Client: My nanobody is aimed at a DUF2624 domain-containing protein from Bacillaceae, possibly just one domain of it.

Target: MKIVQQIVNKKVNNITPKELLKYSKQYNIPITDQQAHTLVSVIRQQPVNIYNLEERRNLIKQIAQVTDRETARRVNELFQQLM

Starting design: QVQLQESGGGLVQPGGSLRLSCAASGSIFRILLSGWYRQAPGKQREQVATIILDVFIDYADSVKGRFTISRDNAKNTVYLQMNSLKPEDTAVYYCNAVYRSGKYSKGESWGQGTQVTVSS

Computed backbone of the complex, before any changes:
């Protein structure tokens, strides 16, 4: 399943603010426009491998800092479905 | 074990269109990721379009704006609408799915491929 990991990481690391806002509505994980832009900026500066536990934990921590703990928990649940 | 059956390939002129279908059958609890890959002679298989968790869509740069992936969840079928076809799109197209057959079991399946040929 290495190709699956590559596709997922590619999508995470190249997500745009518009896509992030679209997906947040579809998953009922509301975020603001400013939060979406901030999260994208964080990801662009430090691309992540979500299949690496330490890197995934750091991203989840940054999501909690930009938004809130419940949003971060919900995002972590999505990542875990891909594990 | 999930089985994937592709259809819709063929010969088409440059600028033409084709729609590929991939039907999944078998024990499916949930499709995590599904999509299309292609392999031209002498080249490595490459990602074309992927749907992740029924929502997140990713395209190869070479097909953005020309190809559209979609999914009919009721039929467990994924489609690839290919418009504005070019000779460089000539390849065998493979359907792929990553799925769970139960809450804790995960699998991956590939179709046998369907030929797409774009030539005058």
């Amino acid at each position: 399943m290495k190709i699956v990991q590559q596709i997922v990481n590619k999508k995470v690391n190249n997500i745009t603010p518009k896509e992030l806002l679209k997906y947040s509505k579809q998953y009922n994980i509301p975020i603001t426009d400013q939060q979406a832009h901030t999260l994208v900026s964080v990801i662009r500066q430090q691309p992540v491998n979500i299949y690496n536990l330490e890197e995934r934990r750091n991203l989840i921590k940054q999501i909690a800092q930009v938004t809130d703990r419940e949003t971060a928990r919900r995002v972590n649940e999505l990542f875990q479905q891909l594990m | 074990q999930v089985q994937l059956q592709e259809s819709g390939g063929g010969l088409v002129q440059p600028g033409g269109s084709l729609r590929l279908s991939c039907a999944a059958s078998g024990s499916i609890f949930r499709i995590l990721l599904s999509g299309w890959y292609r392999q031209a002679p002498g080249k490595q298989r490459e990602q074309v379009a992927t749907i992740i968790l029924d929502v997140f869509i990713d395209y190869a740069d070479s097909v953005k704006g020309r190809f559209t992936i979609s999914r009919d969840n009721a039929k467990n079928t994924v489609y690839l609408q290919m418009n504005s076809l070019k000779p460089e799109d000539t390849a065998v197209y493979y359907c792929n799915a990553v799925y769970r057959s139960g809450k804790y079991s995960k699998g991956e399946s590939w179709g046998q491929g369907t030929q797409v040929t774009v030539s005058s």

How does it sit?

Consultant: It lies across a mostly helical surface. The binder's CDR2 covers the most ground: Ile52 rests against the target's Val8, Lys11 and Leu82, Leu53 against Gln81 and Leu82, and Val55 and Phe56 against Tyr23 and Tyr27, while Asp58 forms a salt bridge to Lys10. CDR1, CDR3 and the framework gather around the target's Met1, Ile3, Val4 and Ile7. Numbering runs sequentially along each chain. All structures and changes in binding here are computed, not measured.

Client: What happens if the binder's Phe56 goes to Pro?

Consultant: That gives a predicted loss. Phe56 lies against the target's Tyr23 and Tyr27, whereas the mutant has no reliable placement. Proline probably covers those rings poorly, and it also constrains the backbone.

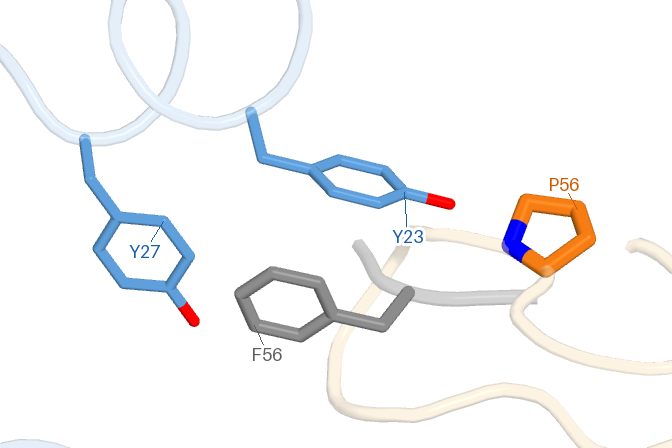
Phe56 to Pro, overlaid on the earlier pose beside the target's Tyr23 and Tyr27, with the old side chain gray, the new one orange and target residues blue. In every panel, a dashed line is a polar contact in that particular model; the text goes by what most predictions agree on, which may be fewer bonds.

Client: And Ile52 to Leu, Phe56 to Leu and Arg100 to Lys together?

Consultant: The predicted loss is large, and the binding position becomes uncertain. Ile52 and Phe56 normally fill much of the CDR2 interface, while Arg100 only grazes the target's Gln81 and Met83. Altered CDR2 shape is a plausible cause, but the three effects cannot be separated.

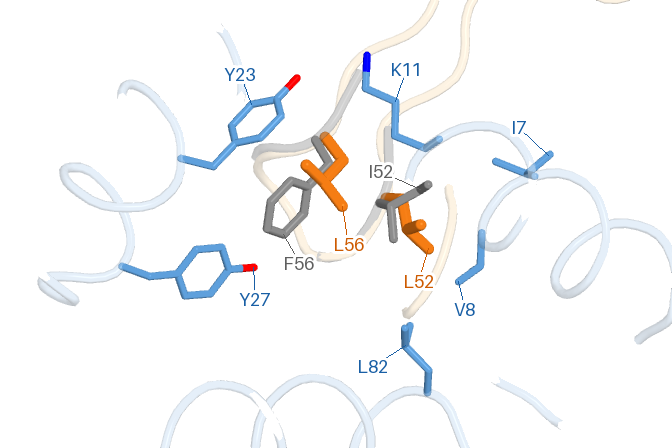
Ile52 to Leu and Phe56 to Leu near the target's Val8, Lys11, Tyr23, Tyr27 and Leu82.

Client: What about Glu108 to Asp, in CDR3?

Consultant: It comes out as a predicted loss. Glu108 brushes the target's Met1 and Val4, and the shorter Asp makes no lasting contact. The binder shifts, gaining some CDR2 contacts but pulling its framework Tyr37 and Gln47 off the target's Ile3 and Ile7.

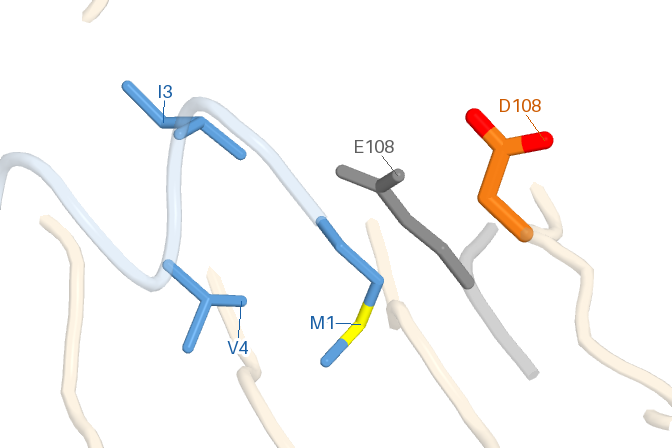
Glu108 to Asp beside the target's Met1, Ile3 and Val4.

Client: Suppose we combine Leu53 to His, Asp58 to Asn and Val98 to Thr.

Consultant: Expect a large predicted loss, with no dependable pose. The mutations add polarity where Leu53 meets the target's Leu82 and where Val98 meets Met1 and Val4, and they remove the charge that pairs with Lys10. Any of these could contribute.

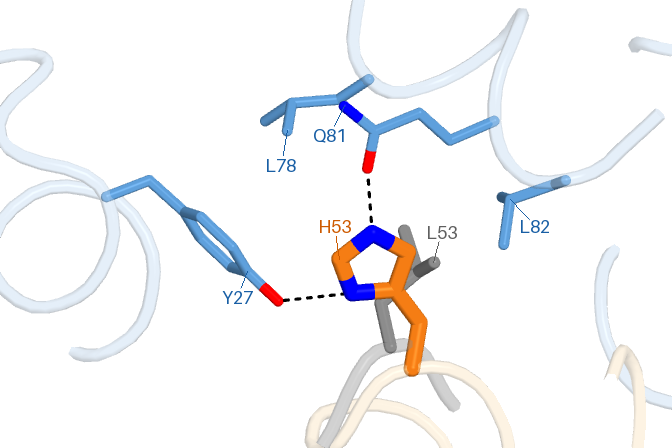
Leu53 to His among the target's Tyr27, Leu78, Gln81 and Leu82.

Client: How does Lys106 to Arg fare?

Consultant: It brings a predicted loss. Both side chains lie against the target's Met1 and hydrogen-bond to the backbone of Met83, so the contacts don't explain the difference.

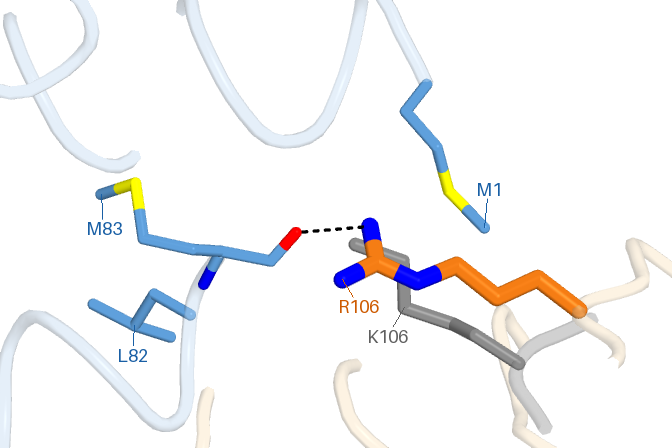
Lys106 to Arg near the target's Met1, Leu82 and Met83.

Client: And Leu32 to Glu, in CDR1?

Consultant: There the predicted loss is large. Leu32 only skims the target's Gln81, yet with Glu no pose can be trusted. A charge may be costly so close to a hydrophobic patch, or it may disturb the loop.

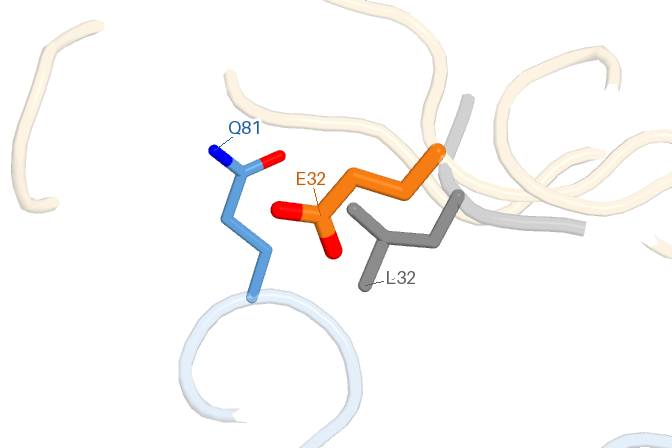
Leu32 to Glu beside the target's Gln81.

Client: What do Ile52 to Val, Val55 to Leu and Tyr59 to Lys do?

Consultant: Together they produce a predicted loss. The smaller Val52 trades the target's Val8, Lys11 and Leu82 for Ile7. Leu55 keeps both tyrosines but drops Gln26, and Lys59 gives up a faint contact with Lys10. Framework packing on the target's Ile3 and Ile7 also goes, so the starting design remains the working design.

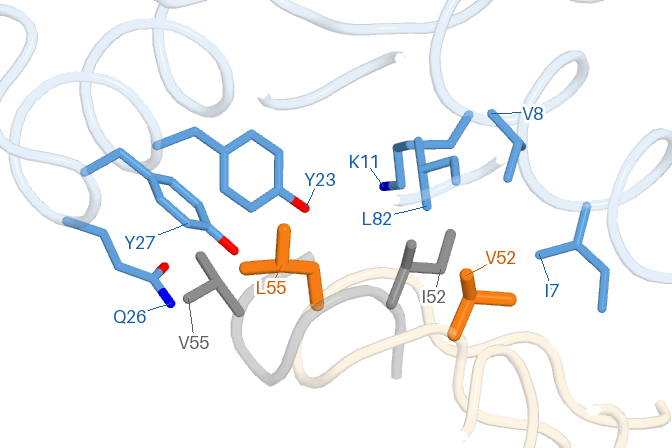
Ile52 to Val and Val55 to Leu near the target's Ile7, Val8, Lys11, Tyr23, Gln26 and Tyr27.

Client: What about Asp54 to Leu, in CDR2?

Consultant: This is a predicted gain, and it becomes the working design. Neither side chain holds a steady target contact. Elsewhere the binder's Leu33 picks up the target's Ile7, while hydrogen bonds from Arg30 to Gln81 and from Leu53's backbone to Tyr27 disappear. The benefit may be indirect, perhaps through how the loop settles.

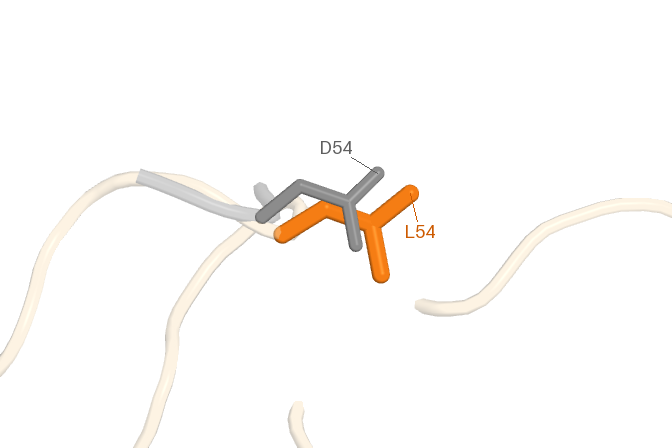
Asp54 to Leu, with no target residue close enough to draw.

Client: From there, Val98 to Ile?

Consultant: A predicted loss follows. Val98 touches the target's Met1 and Val4, but Ile keeps only Val4, and the binder's Leu33 lets go of Ile7. The spot seems to have little room for an extra carbon.

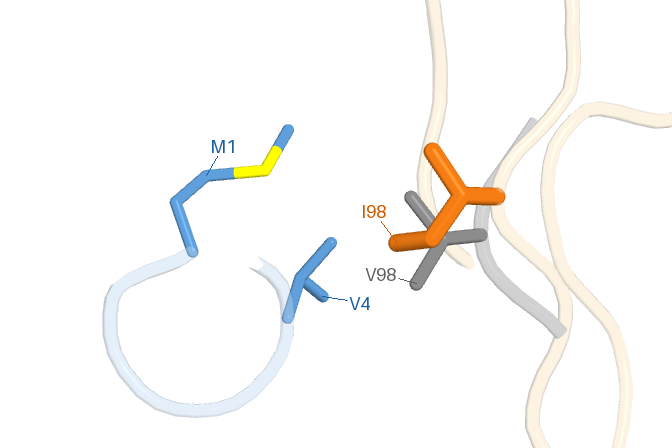
Val98 to Ile beside the target's Met1 and Val4.

Client: And Ile28 to Phe, in CDR1?

Consultant: That causes a large predicted loss, although neither residue stays in contact with the target. The binder's Leu53 regains its backbone bond to the target's Tyr27, and Leu33 loses Ile7. These small changes hardly explain the size of the effect.

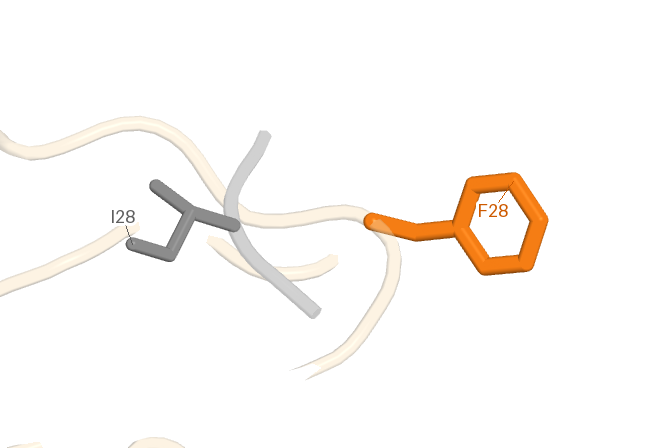
Ile28 to Phe, with the old binder overlaid on the new pose and no target residue close enough to draw.

Client: How about Val55 to Ser, Phe56 to Ile and Lys103 to Pro?

Consultant: The set yields a predicted gain, and all three join the working design. Ser55 swaps packing on the target's tyrosines for a hydrogen bond to Tyr27. Ile56 keeps both rings and adds Lys11, while position 103 stays out of contact. The binder's Asp58 also gains a salt bridge to Lys11, and Trp110 reaches Ile3. A hydroxyl beside a compact hydrophobic residue may suit tyrosine's polar tip and flat ring, but no single mutation can take the credit.

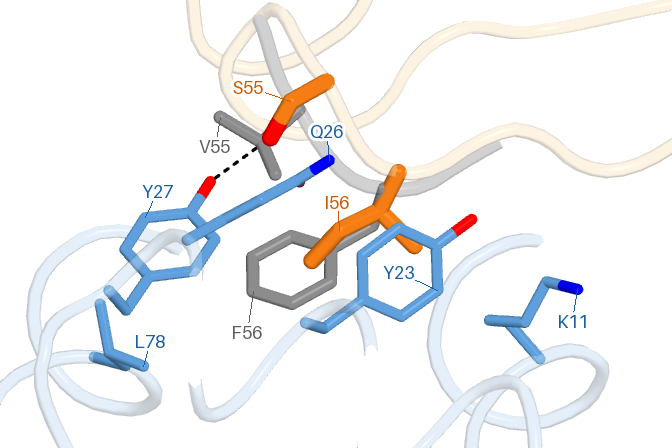
Val55 to Ser and Phe56 to Ile near the target's Lys11, Tyr23, Gln26 and Tyr27.

Client: What does Leu53 to Arg do?

Consultant: It leads to a large predicted loss. Leucine's packing on the target's Gln81 and Leu82 gives way to a hydrogen bond with the Gln81 backbone. The binder moves, and its Tyr37 leaves Ile3 while Leu33 and Gln47 leave Ile7. One polar bond apparently cannot replace that hydrophobic fit.

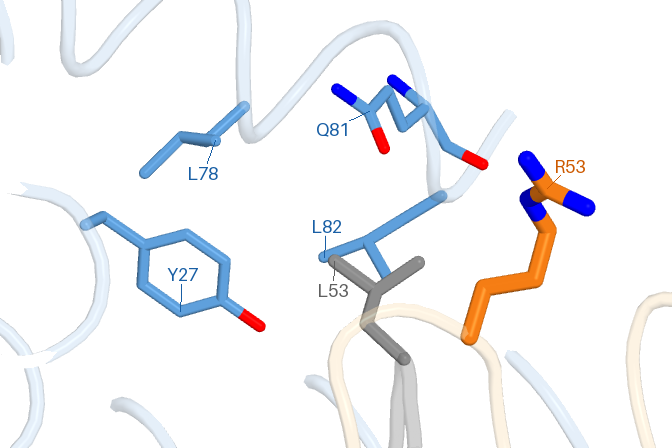
Leu53 to Arg among the target's Tyr27, Leu78, Gln81 and Leu82.

Client: And Arg100 to Phe, in CDR3?

Consultant: We keep that one, as it gives a predicted gain. Arg100 only grazes the target's Met83, and Phe has no stable contact. The binder's Arg30 now bonds to the Gln81 backbone, while Ile52 loses Leu82. Shedding a positive charge may help against this lysine-bearing face, though that is an inference.

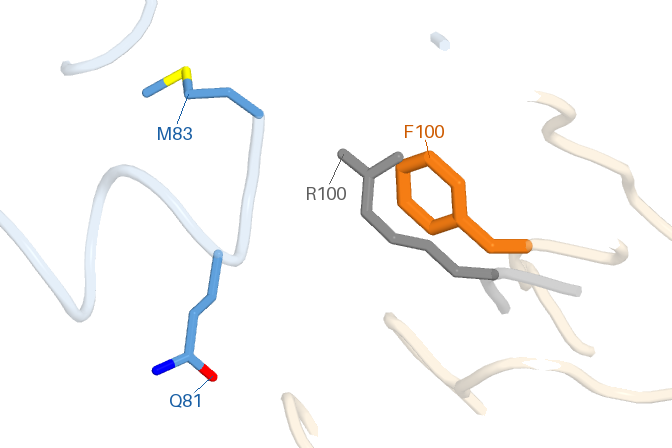
Arg100 to Phe near the target's Gln81 and Met83.

Client: What about Gly107 to Glu?

Consultant: The result is a predicted gain, so it enters the working design. Both residues make only glancing contact with the target's Met1, which leaves the reason open. Glu might steady CDR3 or improve the charge balance.

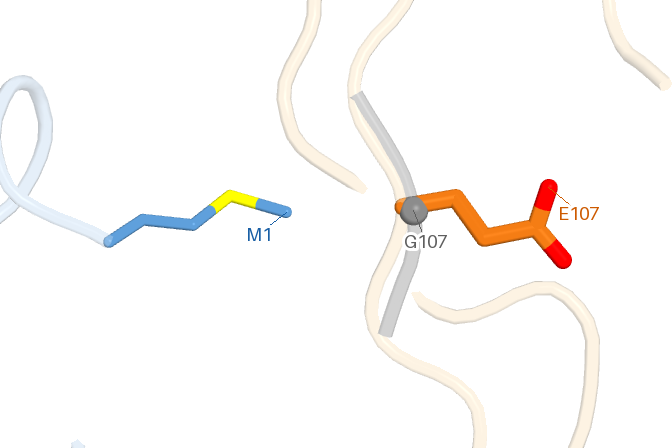
Gly107 to Glu beside the target's Met1.

Client: Suppose Ile56 goes to Trp.

Consultant: Then we see a large predicted loss. Trp keeps the target's Tyr23 and Tyr27, adds Leu78 and hydrogen-bonds to Tyr27, but it loses Lys11. Despite those additions, the big ring probably fits this site less well than Ile.

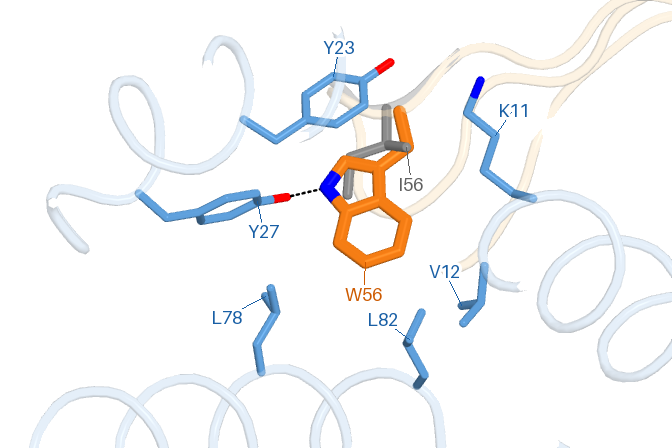
Ile56 to Trp among the target's Lys11, Tyr23, Tyr27 and Leu78.

Client: And Leu33 to Tyr, Leu53 to Val and Ser55 to Leu?

Consultant: They amount to a large predicted loss. Tyr33 keeps the target's Val4 but not Ile7, the shorter Val53 scarcely reaches Gln81 and Leu82, and Leu55 cannot make serine's bond to Tyr27. The binder shifts, and its framework again leaves Ile3 and Ile7. Which mutation matters most is unclear.

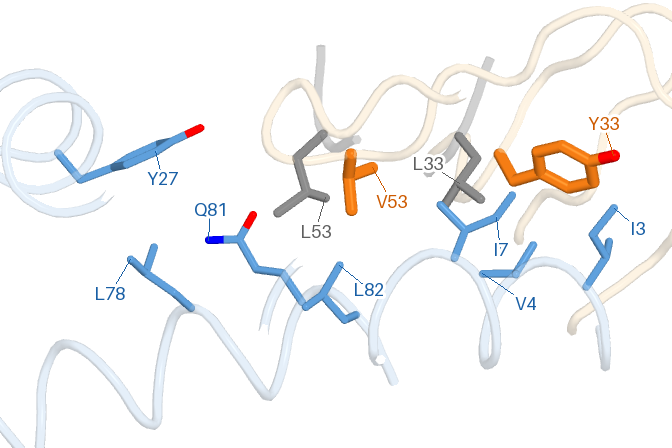
Leu33 to Tyr and Leu53 to Val near the target's Val4, Ile7, Gln81 and Leu82.

Client: Which design is best overall?

Consultant: The one carrying Asp54 to Leu, Val55 to Ser, Phe56 to Ile, Arg100 to Phe, Lys103 to Pro and Gly107 to Glu. It shows a large predicted gain over the start, with a confidently modelled interface.

Final design: QVQLQESGGGLVQPGGSLRLSCAASGSIFRILLSGWYRQAPGKQREQVATIILLSIIDYADSVKGRFTISRDNAKNTVYLQMNSLKPEDTAVYYCNAVYFSGPYSKEESWGQGTQVTVSS

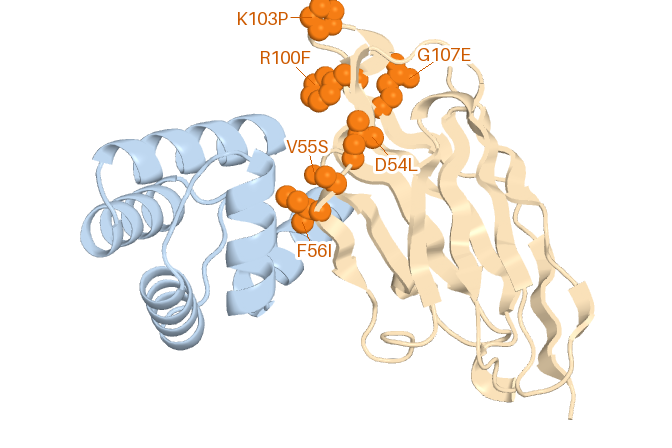
The whole final complex, with the target pale blue, the binder pale orange and side chains that differ from the start as orange spheres.

Client: So what does this target want from a binder?

Consultant: The predictions favor close hydrophobic cover of its Met1, Ile3, Val4, Ile7, Val8 and Leu82. The binder supplies this through Leu32, Leu33, Ile52, Leu53 and Val98, supported by framework Tyr37, Gln47 and Trp110. Around the target's Tyr23 and Tyr27, they favor a small hydrogen-bonding residue at binder position 55 together with a medium, branched one at 56. The target's Lys10 and Lys11 are met by the binder's acidic Asp58 and by backbone hydrogen bonds from Ile57 and Tyr59. At the binder's edges, Leu54, Phe100 and Glu107 are favored despite little direct contact.

The predictions argue against charge at binder positions 32 and 53, Pro or Trp at 56, and extra bulk at 28 or 98. Even conservative swaps of Lys106 or Glu108 are disfavored, as are designs that pull the framework away from the target's Ile3 and Ile7.